Designing a minibinder for lipoate-protein ligase A

A tryptophan on a helix near the amino terminus is the landmark of this site on lipoate-protein ligase A from Gammaproteobacteria. The site also takes in an accessible strand edge and neighboring hydrophobic surfaces.

Target sequence: MSTLRLLISDSYDPWFNLAVEECIFRQMPATQRVLFLWRNADTVVIGRAQNPWKECNTRRMEEDNVRLARRSSGGGAVFHDLGNTCFTFMAGKPEYDKTISTSIVLNALNALGVSAEASGRNDLVVKTAEGDRKVSGSAYRETKDRGFHHGTLLLNADLSRLANYLNPDKKKTGGERHYLSAFPRDQPHRAAAGDHP

Starting binder, 79 residues: MNRIYARDYVYDSAADLAAIGILALDEHIPPGDLPPSRFLAILFGRLPRRVRRPPRDERSAEARRIERAARRAARRYRR

Structure prediction before any mutation:
Amino acid sequence: MSTLRLLISDSYDPWFNLAVEECIFRQMPATQRVLFLWRNADTVVIGRAQNPWKECNTRRMEEDNVRLARRSSGGGAVFHDLGNTCFTFMAGKPEYDKTISTSIVLNALNALGVSAEASGRNDLVVKTAEGDRKVSGSAYRETKDRGFHHGTLLLNADLSRLANYLNPDKKKTGGERHYLSAFPRDQPHRAAAGDHP
Amino acid sequence: MNRIYARDYVYDSAADLAAIGILALDEHIPPGDLPPSRFLAILFGRLPRRVRRPPRDERSAEARRIERAARRAARRYRR
């Protein structure tokens, strides 16, 4: 038998949450598996090596009070609102395996009725008539004795705002073309028959 | 307040981990923010016996140490 430590932040402060993630990762015993769940209020999070002036519409972010934070993993810029839930799976080596954590997230989405599948190295997508729509993105970090896999779950994110703050190349940023919220905020009806709240 | 809550679960398989992940999402996301919350309650009724739910609201000394260290480190992230 093994144990999983679930840690949950009640903060929406991106700098606090990123600091918590780093503190857990540094302090956990190498024999401990961890799941950390966190959410940020309106924030663009950039990857370790990204140039925010190239990747972000900083003027709109300033006008809309959208925070800018840098994470310690690689990959691209993402917009977080409270409809996006972040996960961080941590384990010591050799038990660390990003295919296990990817399968856990994929199985959870499918159990919730979201027919998601893996696409490329870092994404979970839903296939639609208009093409693939991203519902989750991932990034990874490893040291000699441990690793983490963290990512996003677009459960009910505001996808129109996502396009406002990312990628200054407007030819490529087409709003909802590449993304999907699993449970959109503009659909108050239940999927099941006729129930009331 | 910026607080961290901790719970431990016992598991034997990747399926147990997925069930714990679903349970954790239901507790973390308020029902009004996740339309199929009733669906999650039905799914939780099928959790394997070896997945054990610890008491809620438990704050360990470890969680408090992480909170304090994170508050100090967070000021550096803003720079």

The binder's strand pairs with the target's backbone from Ser2 to Asp10. Its first helix lies against target Leu4, Leu37 and Ile104, and its third covers target Trp15, Phe16 and Val20. All structures and effects on binding here are a prediction model's estimates, presumably sensible but never measured. Each round modifies the best design so far, called the reference.

Round 1. With R38K and I66R, the design is less likely to bind, by the model. In the reference, binder Arg38 forms a salt bridge with target Asp195, and binder Ile66 rests on target Val20 and Ile24. The variant cannot be placed reliably. A charge on that hydrophobic patch is a plausible cause, although neither change is tested alone.

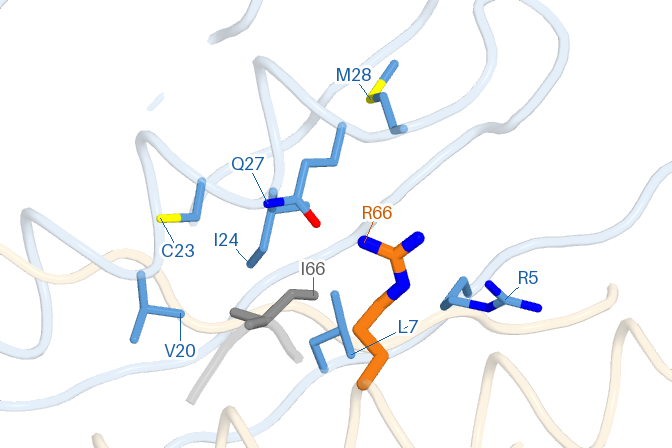
I66R overlaid on the reference pose near target Val20, Cys23 and Ile24, with the old side chain gray, the new one orange and target residues blue. Only one of the repeated predictions is pictured each time, with dashes for its possible hydrogen bonds; the text goes by what most predictions agree on, which may be fewer bonds.

Round 2. A6T, P35S and P36V are predicted to be tolerated, with no real gain, so the reference stays. Binder Val36 meets target Leu4 and Ile104, where the proline had no lasting contact, while binder Thr6 and Ser35 find no steady partner. The binder also sits differently, so the new contacts are not simply additions to the old interface.

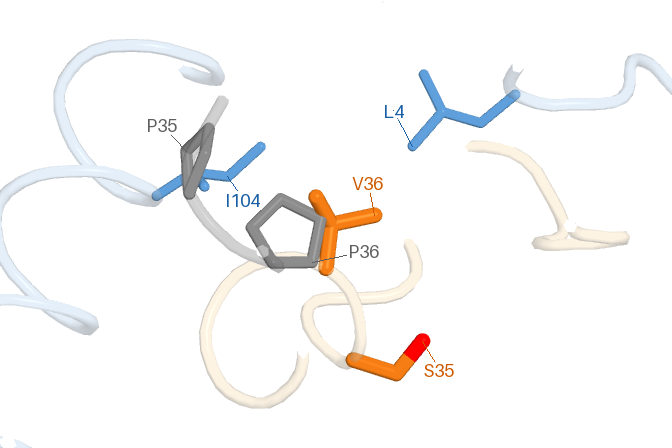
P36V and P35S with target Leu4 and Ile104, the old binder overlaid on the new pose.

Round 3. Y9F, H28Y and P30R give much higher predicted affinity and are carried forward. Binder Phe9 preserves the backbone hydrogen bond to target Leu4. In the first helix, Tyr28 keeps histidine's contacts with target Ile8, Leu37 and Thr85 and adds Arg39 and Ala191, while Arg30 in the following loop reaches target Leu112. The larger ring at 28 may fill its space better, but the credit belongs to the set.

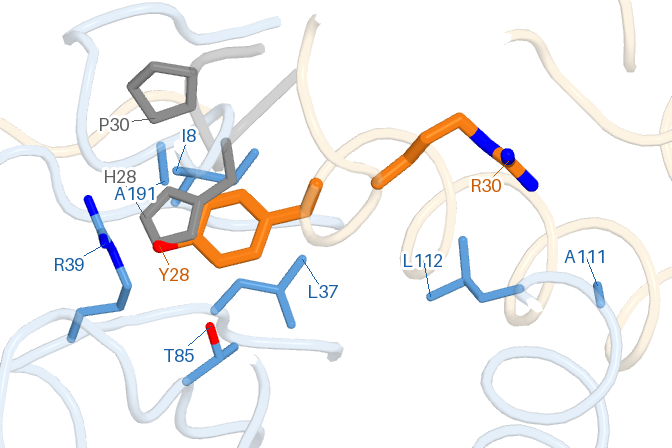
H28Y and P30R among target Ile8, Leu37, Arg39, Thr85 and Leu112.

Round 4. R3W, Y11D and R30W are predicted to be severely damaging. No dependable complex emerges. In the reference, binder Arg3 pairs with the backbone of target Asp10, and binder Tyr11 lies along target Ser2 to Leu4 and hydrogen-bonds to Arg33. Aspartate probably cannot replace that ring's packing, though either new tryptophan could also contribute.

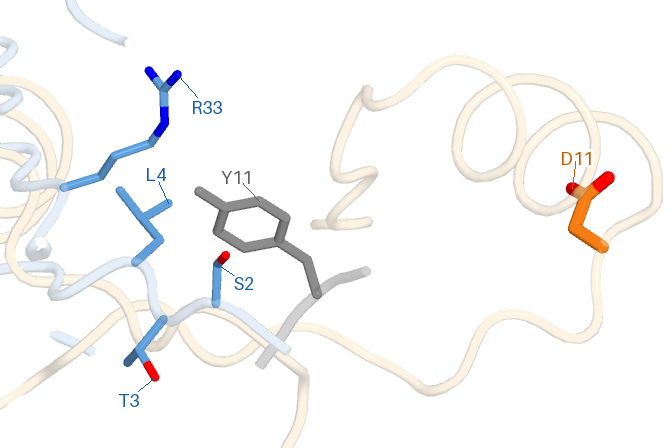
Y11D overlaid on the reference pose beside target Ser2, Thr3, Leu4 and Arg33.

Round 5. Predicted affinity is lower with L25F and A74I. Binder residue 25 keeps target Ala108 but trades Val105 for Leu37, Phe87 and Leu153, and binder Ile74 touches target Phe16 as well as Trp15. Meanwhile Asp8 and Tyr11 on the binder's strand lose packing, suggesting that extra bulk in the helices disturbs the fit elsewhere.

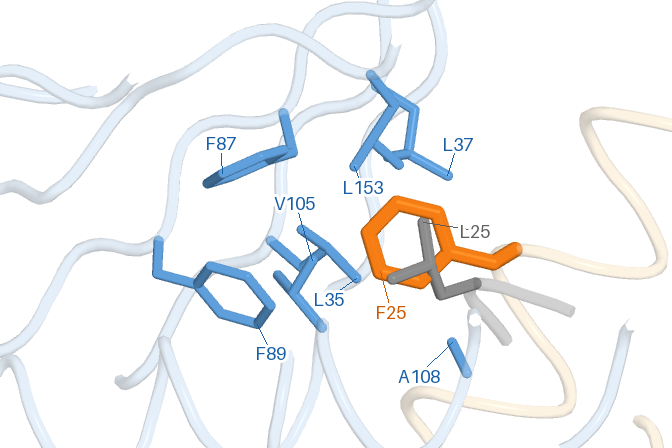
L25F among target Leu37, Phe87, Val105, Ala108 and Leu153.

Round 6. L25W with L40V makes binding far less likely, by the model. Binder residue 25 leaves target Val105 and Ala108 for Leu37, Thr85 and Leu153, and the shortened residue 40 loses target Ala111. Together with round 5, this suggests that leucine fits position 25 better than an aromatic ring.

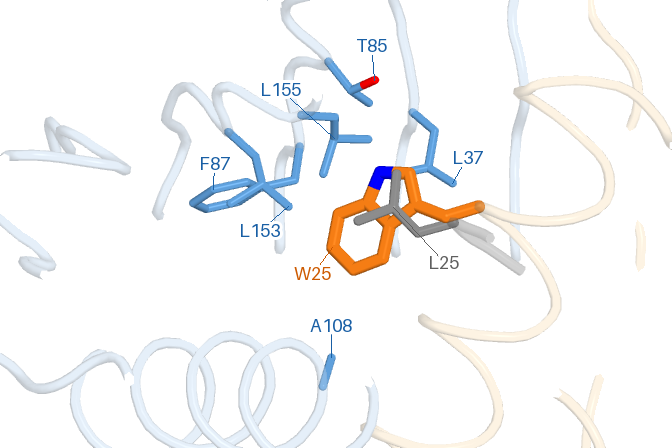
L25W near target Leu37, Thr85 and Leu153, the old binder overlaid on the new pose.

Round 7. R30K and F39H leave predicted affinity about level and are not kept. Binder Lys30 exchanges packing on target Leu112 for a hydrogen bond to target Tyr12, but approaches the like charge of target Arg39, so the effects may cancel. Binder residue 39 only grazes target Ala111 in either form.

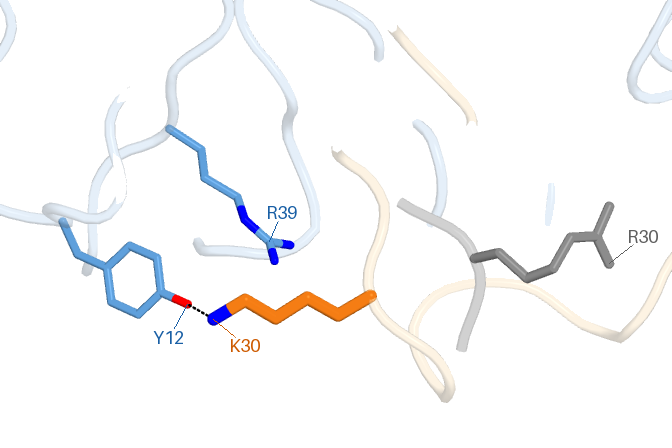
R30K with target Tyr12 and Arg39, the old binder overlaid on the new pose.

Round 8. Y5P and Y11E lower predicted affinity sharply. The model finds no convincing placement. Binder Tyr5 normally shares a backbone hydrogen bond with target Ile8, and proline, lacking an amide hydrogen, is poorly suited to strand pairing. Glutamate also removes the ring at binder position 11. As in round 4, an acid there brings no evident rescue, despite nearby target Arg33.

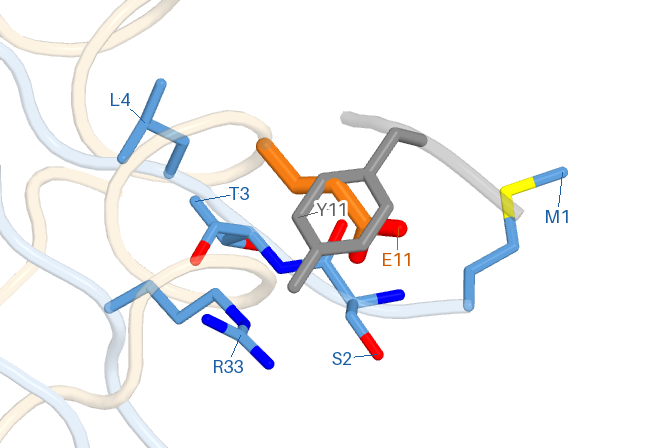
Y11E overlaid on the reference pose beside target Ser2, Thr3, Leu4 and Arg33.

Round 9. A69E and Y77V are predicted to be advantageous and enter the reference. In the third helix, Ala69 only brushed target Cys23 and Gln27, whereas Glu69 packs against the former and hydrogen-bonds to the latter. Binder Val77 retains target Trp15 but gives up Leu18 and Ala19. The new polar contact may outweigh that loss, perhaps helped by a salt bridge appearing between binder Asp33 and target Arg39.

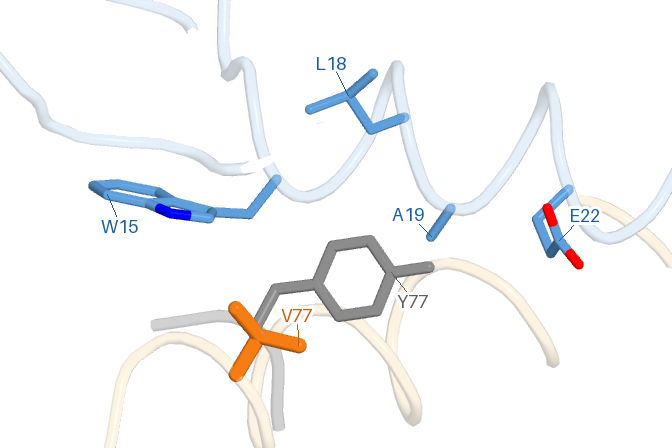
Y77V beside target Trp15, Leu18 and Ala19.

Round 10. With E62F and the reversal V77Y, the design is more likely to bind, by the model, and becomes the reference. Binder residue 62 surrenders its salt bridge with target Arg5 and instead lies against Arg5, Leu7, Ile24, Gln27 and Met28. This largely nonpolar surface plausibly prefers a ring to a charge. Binder Tyr77 contacts target Trp15, as valine did, and its share of the gain is unresolved.

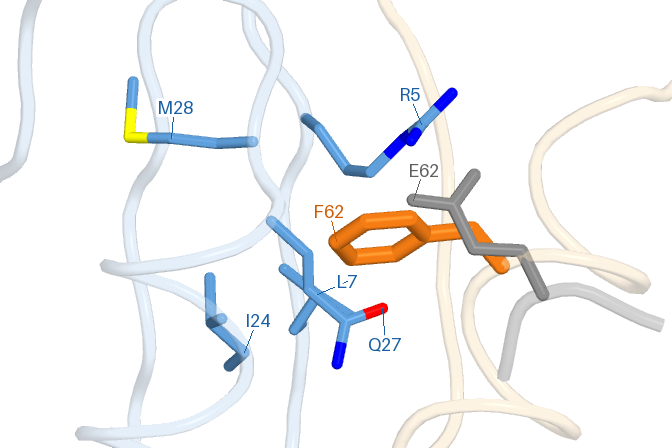
E62F among target Arg5, Leu7, Ile24, Gln27 and Met28.

Round 11. A14E, A18P and L23V, all in the first helix, are predicted to be damaging. Binder Glu14 gains a salt bridge to target Arg33, Pro18 settles against target Ile104 and Asn107, and binder residue 23 still has no steady partner. However, binder Leu17 loses target Leu4 and binder Leu25 loses target Val105. Proline may distort the helix enough to shift these neighbors.

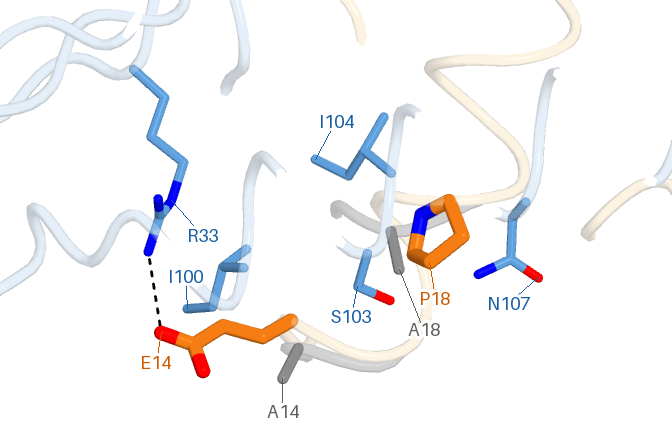
A18P and A14E with target Arg33, Ile100, Ile104 and Asn107.

Round 12. After L17I, G32Y and R71Q, predicted affinity falls. Binder Ile17 keeps target Arg33 but no longer reaches Leu4, binder Tyr32 finds no stable contact, and binder Gln71 stays on target Phe16. Both the lost packing and the removal of a flexible loop glycine are possible causes.

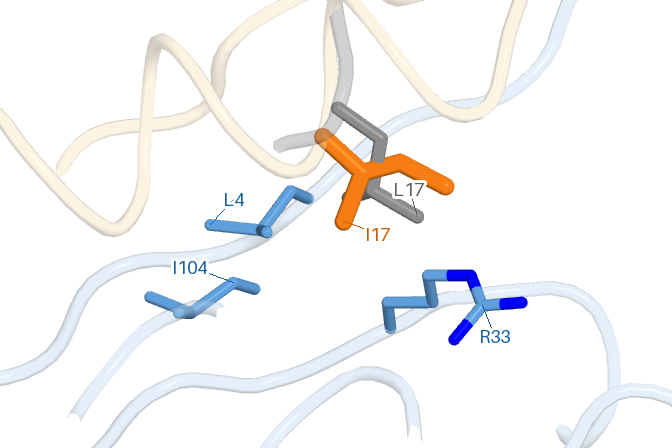
L17I near target Leu4, Arg33 and Ile104.

Round 13. The model rates A18P with E27V as less likely to bind. Binder Pro18 again meets target Ile104 and Asn107, where alanine hardly reached Ile104. Binder residue 27 loses a backbone hydrogen bond with target Arg190, and binder Tyr28 loses one with target Arg39. Both new residues are poorer helix formers, which may explain the loosening.

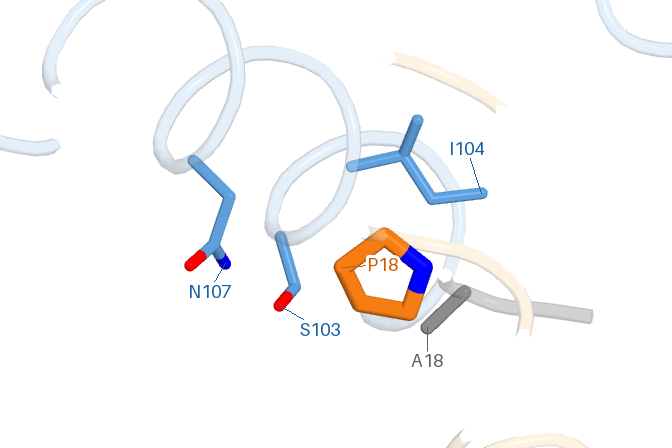
A18P beside target Ser103, Ile104 and Asn107.

Round 14. I4F and R30W reduce predicted affinity. Binder Ile4 nestles among target Leu7, Ser9, Phe16 and Val20, whereas phenylalanine retains only Leu7 and Val20, and neighboring binder Arg3 loses a hydrogen bond to target Asp10. The ring seems a poor fit, and binder Trp30's contact with target His189 does not rescue the pair.

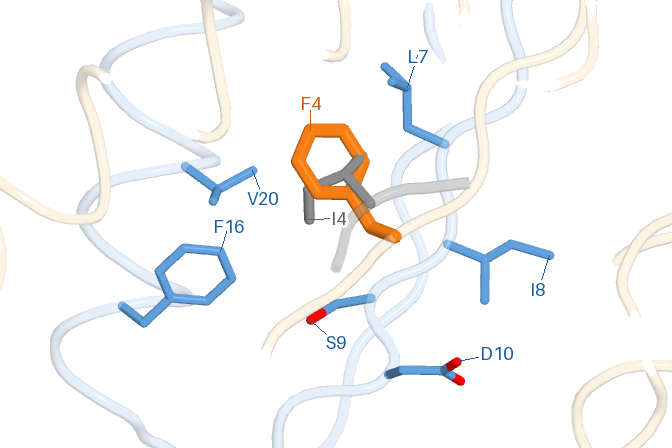
I4F among target Leu7, Ser9, Phe16 and Val20.

Round 15. The pair I4V and A18P is predicted to be damaging. The smaller binder Val4 loses target Ser9. Binder Pro18 makes its familiar contacts, while binder Leu25 slips off target Val105 and Ala108. Since every variant with this proline fares worse, valine's own effect remains uncertain.

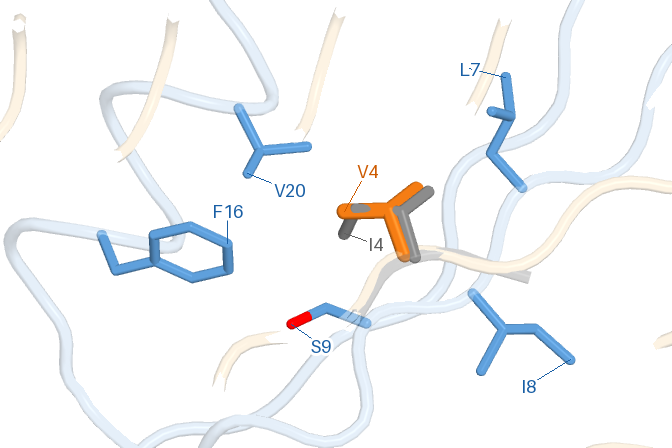
I4V among target Leu7, Ser9, Phe16 and Val20.

Round 16. R30E, P31L and F39R make binding less likely, by the model. Binder Glu30 gains packing on target Leu112, but binder Leu31 drops proline's contact with target His189. Binder Phe39, which by now rests on target Leu6 and Ile8, loses both on becoming arginine, probably because a charged group suits that nonpolar surface poorly.

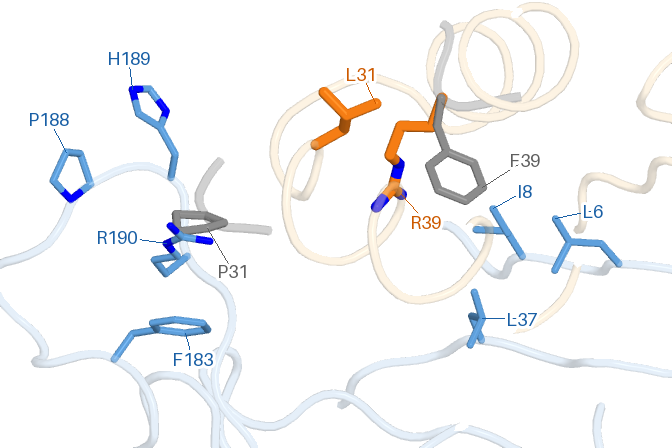
F39R and P31L with target Leu6, Ile8 and His189.

The best design comes from round 10. It carries Y9F, H28Y, P30R, E62F and A69E, and has a confidently modelled interface and far higher predicted affinity than the start.

Final sequence: MNRIYARDFVYDSAADLAAIGILALDEYIRPGDLPPSRFLAILFGRLPRRVRRPPRDERSAFARRIEREARRAARRYRR

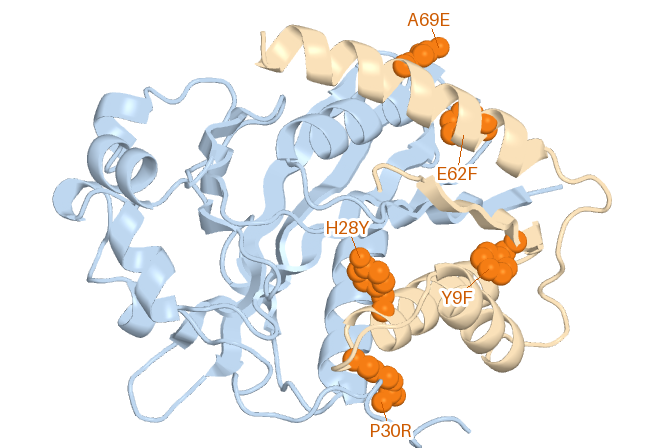
The final complex, with the target pale blue, the binder pale orange and side chains that differ from the start as orange spheres.

The predictions favor a binder whose strand pairs with target Ser2 to Asp10, with isoleucine at binder position 4 and tyrosine at 11. In the first helix they favor leucines at 17 and 25, and tyrosine at 28 against target Leu37 and Thr85. Phenylalanines at binder 39 and 62 cover nonpolar patches, glutamate at 69 reaches target Gln27, and hydrophobic residues at 66, 70 and 74 follow the target helix bearing Trp15. They disfavor proline in the strand or at 18, acids at 11, aromatic bulk at 4 or 25, and arginine at 39 or 66. Because the changes always come in groups, each single-position preference is an inference.